# Changing a minibinder against endoribonuclease YbeY

YbeY is a bacterial endoribonuclease involved in the maturation of ribosomal RNA.

Target sequence: MSSKAKAKAKAKAKAKAGKVLIENRQKQVRLDRVSLRRDVRNALELLGMRGRELSLLFVDDGGIRALNRDWLRRDRPTNVISFSLREGEFGGVNPGVLGDVAVSVEAASREARAAGIPFEDALFSLVLHGVLHLAGYEHEGPGNEARARIMSAVQEAVFFEIRGYRLDFAL

Starting minibinder, 66 residues: DDLAASRALVESMLRRLLGLPPEDADPDDPDAADMEPPSPEELEIRMKMFAPYFKKFLEIMARKAQ

The predicted pose of the binder on its target:
């Protein structure tokens, strides 16, 4: 195989980065879709999931609470929910789709204010949290303290690589 | 509309699985522009993976119609 054919194959493999689709169902904030897609695609690559597809759904607090109540039977506040279509559930046959992440933009605003960081960084941190759940990381349940610390460490490392500073992720 | 978030989720899932762009797709979104329909074999798998979510959505709708 010639060096030109190898270069084209590398460029094609690079261009097959995972698709990050955005659904916006809130009007409170303007989303920087270009930056969100770039940052999530970079996160997927860092997690070894280049080429995987996912969707992001942005809602307000009422929307995320309704999803939590109706789909998870948890009528309480939440800030991010993941709906997994993970590989392996159907005997190894998988269409390359990770699933969906629903995020409240109002939750991101509160986190940005609490941490003293830009809204865009707080929003990405919530999105990244949901992406880690789609990747199979867990932080809840009895006996999950070690997994929660691993998830927090991975989230911090990925956030640092993409945004350039350290953010303490309390779960 | 107490169903709006659930409808948005299910519609988003279905569009993605069918290779259709999001409802409010940015015309400059390269991921939406490069979407193509899955093969019939892949579509069958995707619809099997989607079916539990759709069944759950129908159950949610039924509860709220009471």
């Amino acid at each position: 195989m010639s060096s030109k054919a190898k270069a084209k194959a590398k460029a094609k493999a690079k261009a097959k980065a995972g698709k990050v689709l955005i659904e916006n169902r809130q009007k409170q904030v303007r989303l920087d879709r270009v930056s969100l897609r770039r940052d999530v695609r970079n996160a997927l690559e860092l997690l070894g999931m280049r080429g995987r597809e996912l969707s992001l759904l942005f809602v307000d607090d009422g929307g995320i609470r309704a999803l939590n109540r109706d789909w998870l039977r948890r009528d309480r506040p939440t800030n991010v929910i993941s709906f997994s279509l993970r590989e392996g559930e159907f005997g190894g046959v998988n269409p390359g789709v990770l699933g969906d992440v629903a995020v409240s933009v109002e939750a991101a605003s509160r986190e940005a204010r609490a941490a003293g960081i830009p809204f865009e960084d707080a929003l990405f941190s919530l999105v990244l949290h949901g992406v880690l759940h789609l990747a199979g990381y867990e932080h809840e349940g009895p006996g999950n303290e070690a997994r929660a610390r691993i998830m927090s460490a991975v989230q911090e490392a990925v956030f640092f690589e993409i945004r350039g500073y350290r953010l303490d992720f309390a779960l | 509309d107490d169903l709006a978030a659930s409808r948005a989720l299910v519609e988003s899932m279905l569009r993605r699985l069918l290779g259709l762009p999001p409802e409010d797709a940015d015309p400059d979104d390269p991921d939406a522009a490069d979407m193509e329909p899955p093969s019939p074999e892949e579509l069958e798998i995707r619809m099997k993976m989607f079916a539990p979510y759709f069944k759950k959505f129908l159950e949610i709708m039924a509860r709220k119609a009471q």

The site on YbeY spans strands carrying K19, L21, E23, S55, F83 and D100. Around them lie a basic helix with R33, R37 and R41, another helix with L67, D70 and W71, and loops bearing R25, L85 and P95. The binder meets this surface with three helices and their connecting loops.

Structures and outcomes alike are a computer model's assessment of the interface, unconfirmed by experiment. Each variant is made from, and compared with, the best design so far.

## L17->K/K64->Y

The interface after L17->K/K64->Y is predicted to be far less stable than in the starting design. Binder L17 originally grazes target L85 and V97, while binder K64 forms a salt bridge with target D70. The variant cannot be placed reliably on YbeY. A charge beside nonpolar residues or the loss of the bridge could be responsible, and neither change is kept.

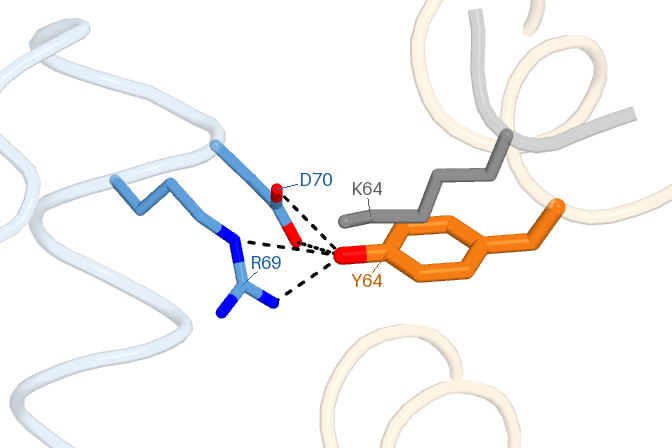
Binder K64->Y near target R69 and D70, with the old side chain in gray, the new one in orange and target residues in blue. Each close-up shows one of several predicted models, with close polar atoms joined by dashes; the text goes by what most predictions agree on, which may be fewer bonds.

## K48->Y/I60->N

In the K48->Y/I60->N variant, predicted recognition of the target is poorer. In the binder's third helix, K48 only skims target F90, whereas I60 rests against target D70 and W71. No dependable bound arrangement emerges afterward. Lost nonpolar packing is a possible cause, though this pair alone cannot establish it.

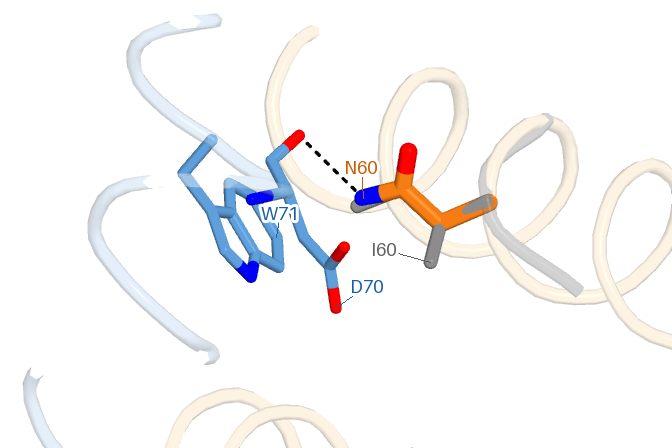
Binder I60->N beside target D70 and W71.

## E11->Q

Against the target, the E11->Q variant is predicted to perform on par with the best design so far. Binder E11 forms a salt bridge with target R25, which the neutral glutamine hardly reaches. Binder R15 also loses its bridge to target E23. These charge pairs appear dispensable here, but the change brings no advantage and is not carried forward.

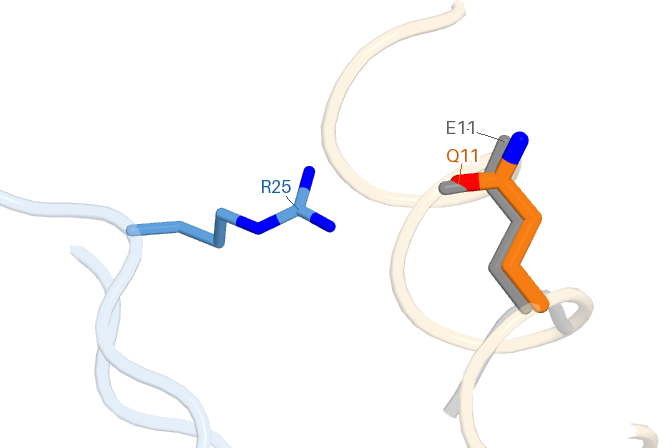
Binder E11->Q next to target R25.

## A8->S/S12->R/D24->W

For A8->S/S12->R/D24->W, the computed verdict is a loss. Binder S8 adds hydrogen bonds to target E23 and R25, and binder R12 pairs with target E23 and D100. Binder W24 lies along target L21, I22 and E23, giving up the aspartate's salt bridge to target R33. Meanwhile, binder L9 loses its packing with target L57 and L67. The added contacts may not repay the disruption of existing ones.

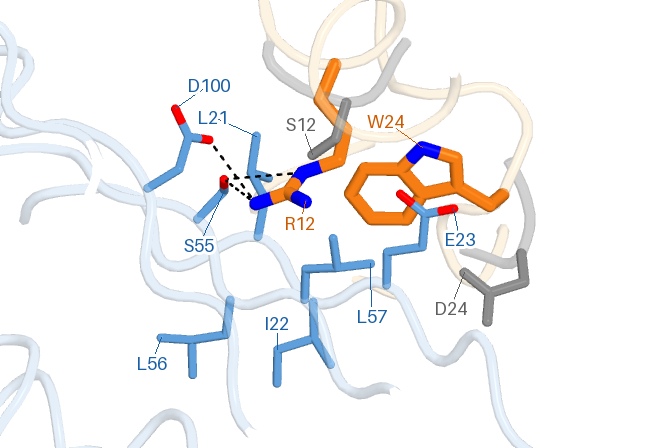
Binder S12->R/D24->W among target L21, I22, E23, S55, L57 and D100.

## L9->M/D34->E/I60->K

If L9->M/D34->E/I60->K is introduced, binding is expected to weaken greatly. Binder L9, in the first helix, nestles among target L57, L67, W71 and F83. Binder D34 hydrogen-bonds through its backbone to target K19, and binder I60 leans on target W71. The new contacts are uncertain, but disturbing two nonpolar neighbours of that tryptophan at once could be costly.

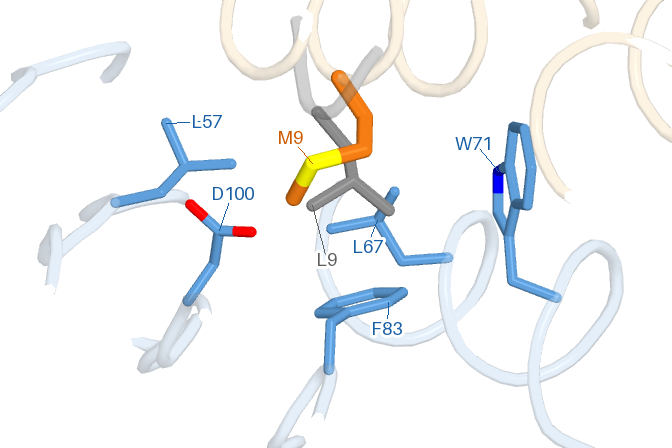
Binder L9->M with target L57, L67, W71, F83 and D100.

## I60->N

Against the target, the I60->N form is predicted to perform far worse than the best design so far. This single change is enough to leave the binder without a reliable placement. Isoleucine offers a branched hydrocarbon surface to target D70 and W71, and polar asparagine is probably a poor partner for the indole ring. The loss is milder when K48->Y accompanies it, for reasons the contacts do not reveal.

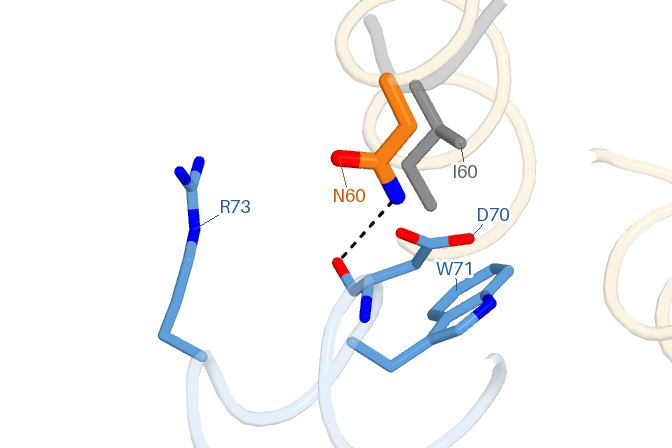
Binder I60->N near target D70, W71 and R73.

## P22->R

The modelled interface after P22->R is less stable. Binder P22 sits in a loop against target I22 and E23, and where the arginine would settle is unclear. Proline both supplies a compact packing surface and restricts the backbone, so a long, flexible, charged replacement may cost the loop its fit or its shape.

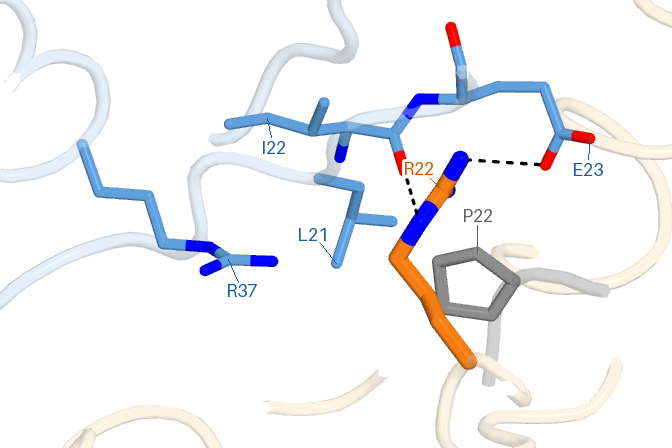
Binder P22->R with target L21, I22, E23 and R37.

## R46->Q

In the R46->Q variant, predicted recognition of the target is much poorer. Binder R46, in the third helix, lies against target P95, and the glutamine version has no trustworthy bound structure. Arginine's reach or charge may matter, but that modest contact does not explain so large a loss.

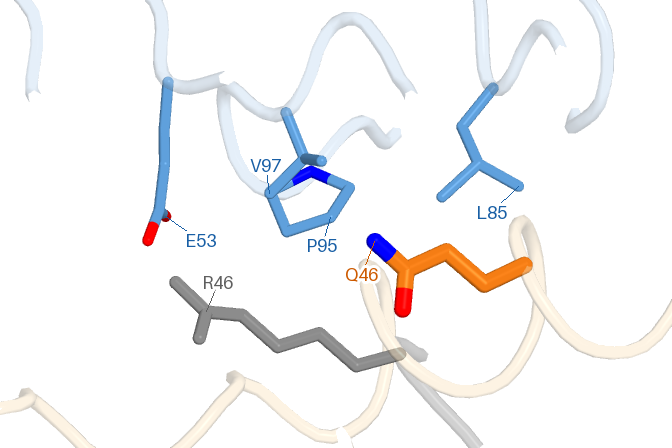
Binder R46->Q, overlaid on the earlier design's pose, with target E53, L85, P95 and V97.

## D24->V

Against the target, the D24->V variant is predicted to do worse than the best design so far. Binder loop residue D24 forms a salt bridge with target R33 and a hydrogen bond to the backbone of target N24. The variant's position is unresolved, but a valine side chain can make neither interaction. Together they seem to outweigh any repulsion between the aspartate and target E23.

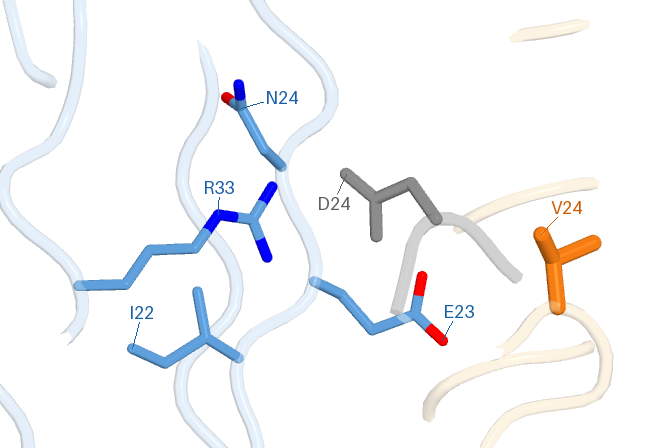
Binder D24->V, overlaid on the earlier design's pose, with target I22, E23, N24 and R33.

## D29->E/R46->V

For D29->E/R46->V, the computed verdict is a large loss. Binder D29 originally pairs with target R37, and binder R46 touches target P95; the variant yields no convincing complex. Glutamate preserves the charge at binder position 29, whereas valine removes both length and charge at 46. The R46->Q result makes the latter the likelier cause, without clearing the former.

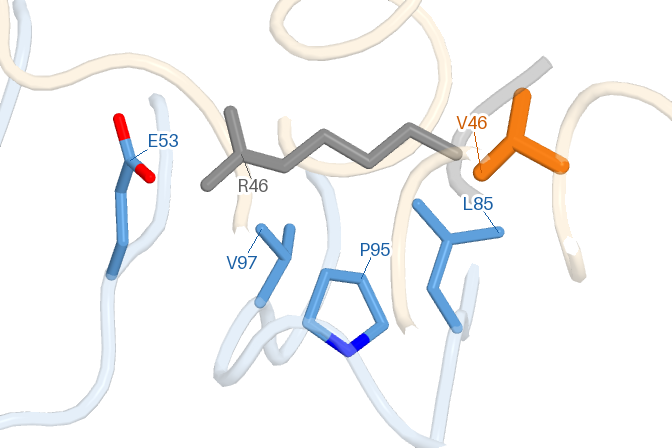
Binder R46->V, overlaid on the earlier design's pose, with target E53, L85, P95 and V97.

## I45->V

If I45->V is introduced, binding is expected to stay about the same. Binder I45, in the third helix, touches target V93, while valine, one carbon smaller, makes no lasting target contact. Binder R16 also slips away from target V97. These loop contacts appear to contribute little, and the starting design remains the best design so far.

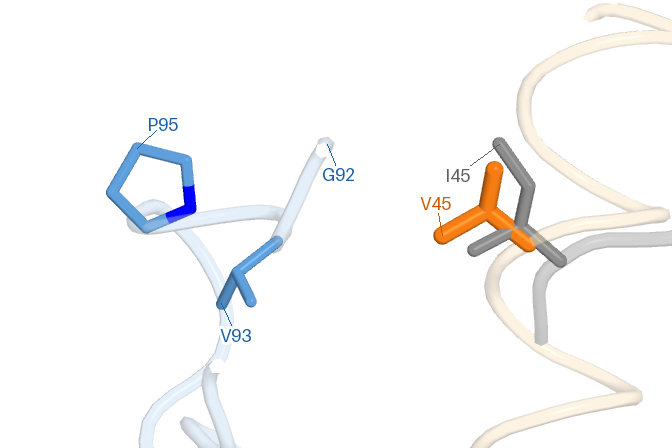
Binder I45->V beside target G92, V93 and P95.

## R15->H/P30->E/D31->Y

Against the target, the R15->H/P30->E/D31->Y form is predicted to perform better than the best design so far, and all three changes are carried forward. Binder R15 pairs with target E23 but sits near the positive target R25. Histidine hydrogen-bonds to that glutamate instead, plausibly easing the repulsion.

In the binder's second helix, P30 only brushes target R37, and E30 has no persistent partner. Binder Y31 trades the aspartate's bonds to target R41 and the V20 backbone for packing against target K19, V20, L21 and R37. No single change can be credited with the gain.

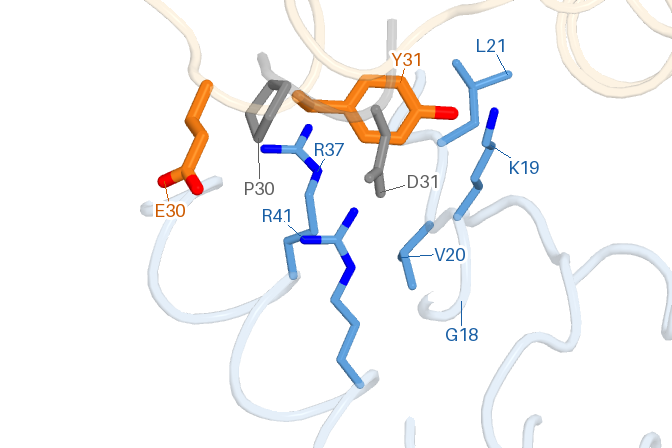
Binder P30->E/D31->Y with target K19, V20, L21, R37 and R41.

## F50->Y

The interface after F50->Y is predicted to be more stable, making this the best design so far. Binder F50, in the third helix, has no consistent target contact, whereas tyrosine rests on target L85. The first helix adjusts too: binder S12 switches its hydrogen bond from target S55 to D100, and binder R16 reaches target L21 and the K19 backbone. Tyrosine adds only a hydroxyl, which may reposition the ring and help its neighbours settle.

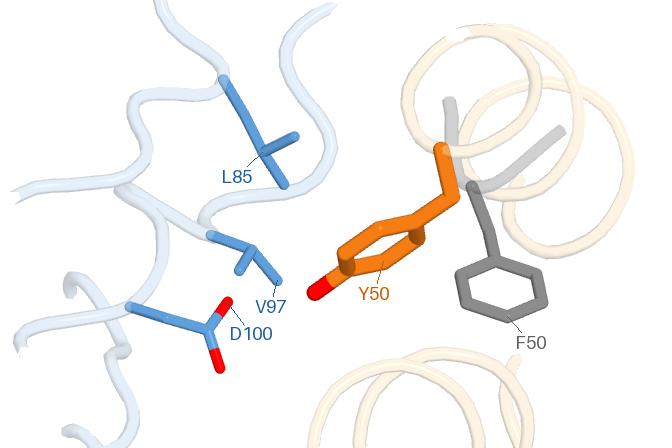
Binder F50->Y near target L85, V97 and D100.

## D2->E/Y31->H/Y53->L

In the D2->E/Y31->H/Y53->L variant, predicted recognition is poorer. Near the binder's amino terminus, E2 lacks the aspartate's salt bridge to target R69. Binder H31 hydrogen-bonds to target R41 but loses packing with K19 and R37. Binder Y53 spans target W71, F83 and L85 and bonds to the S84 backbone, whereas leucine retains only the tryptophan contact. Losing that ring and hydroxyl is a plausible cause, although every change here removes something.

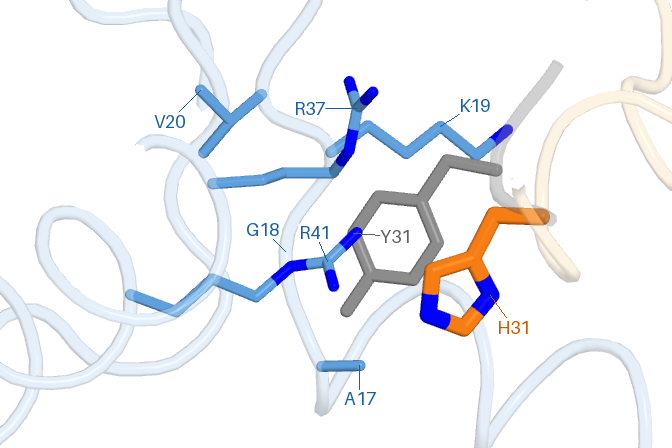
Binder Y31->H with target K19, V20, R37 and R41.

## S6->G/V10->I/Y31->L

Against the target, the S6->G/V10->I/Y31->L variant is predicted to match the best design so far, and it is not kept. Binder G6 lacks serine's hydrogen bond to target W71, while binder I10 touches that ring as valine does. Binder L31 keeps contact with target K19 and R37 and exchanges R41 for L21. These positions seem tolerant, though opposing effects could be cancelling.

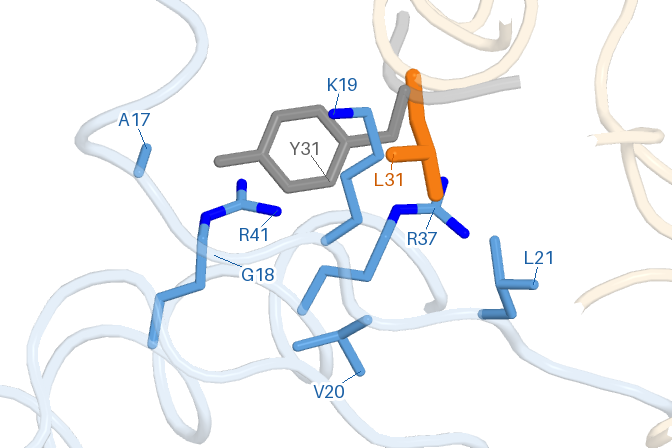
Binder Y31->L among target K19, V20, L21, R37 and R41.

## S6->N/K48->W/I60->Y

For S6->N/K48->W/I60->Y, the computed verdict is a large loss. Beforehand, binder S6 and I60 both contact target W71, and binder K48 just reaches target F90. All three replacements are larger, and the resulting complex is too uncertain to read. Crowding around target W71 is a reasonable guess, consistent with binder position 60 needing a particular nonpolar shape.

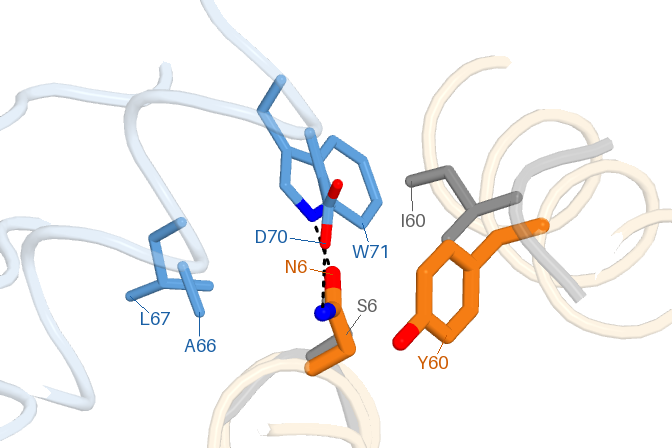
Binder S6->N/I60->Y beside target A66, L67, D70 and W71.

## Y50->L

If Y50->L is introduced, binding is expected to weaken. Leucine still touches target L85, so that contact alone does not explain tyrosine's advantage. Binder R16 loses hydrogen bonds to the backbone of target K19 and L54 and moves its salt bridge from target E53 to D100, while binder R46 picks up target E53. Since tyrosine outperforms both phenylalanine and leucine, its ring and hydroxyl together may support the surrounding arrangement.

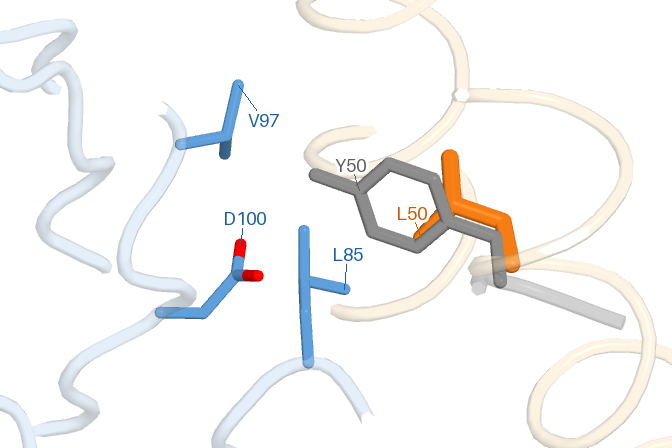
Binder Y50->L near target L85, V97 and D100.

## V10->A/Y31->D

Against the target, the V10->A/Y31->D form is predicted to perform better than the best design so far, and both changes are kept. Binder A10 gives up valine's contact with target W71. The restored binder D31 regains its salt bridge to target R41 and its hydrogen bond to the V20 backbone, and binder R16 gains a bridge to target E23.

An acid suits this basic patch, and alanine may let the first helix seat differently, but the two effects cannot be separated. The earlier gain that included D31->Y need not have come from the tyrosine.

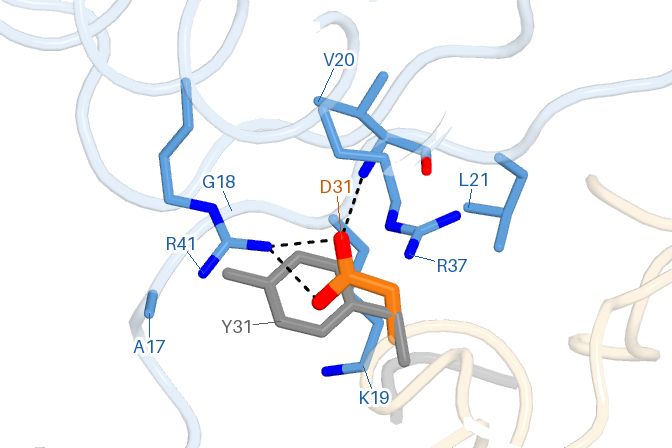
Binder Y31->D with target K19, V20, L21, R37 and R41.

## The final design and what the target favors

This last variant is the best overall. It differs from the start by V10->A/R15->H/P30->E/F50->Y and is predicted to bind far better, with a confidently modelled interface.

Final sequence: DDLAASRALAESMLHRLLGLPPEDADPDDEDAADMEPPSPEELEIRMKMYAPYFKKFLEIMARKAQ

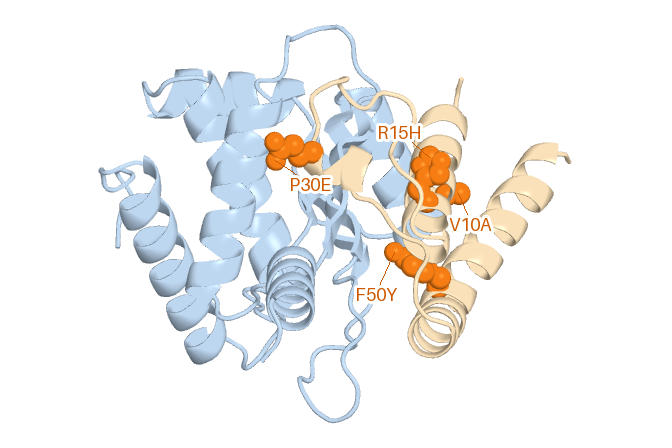
The whole final complex, with the target in pale blue, the binder in pale orange and side chains that differ from the start as orange spheres.

The predictions favor well-fitted nonpolar and aromatic side chains around target L67, W71, F83 and L85. Single changes support isoleucine at binder position 60 and tyrosine at 50. Binder L9 and Y53 also look central, though their evidence comes from contacts and combined changes. Binder R46 is worth keeping even though it has no steady contact in the final model.

Along the target's strands and basic helix, the predictions favor proline at binder position 22 and aspartate at 24, facing target R33. Binder D29 and D31 complement target R37 and R41, although position 31 accepts other side chains in some combinations. Binder A10, H15 and E30 are supported only as parts of combined changes.

The predictions argue against asparagine at binder position 60, shorter neutral residues at 46, and nonpolar replacements at 24 or 50. Less directly, they discourage added bulk around target W71 and new polar contacts that come at the expense of existing packing.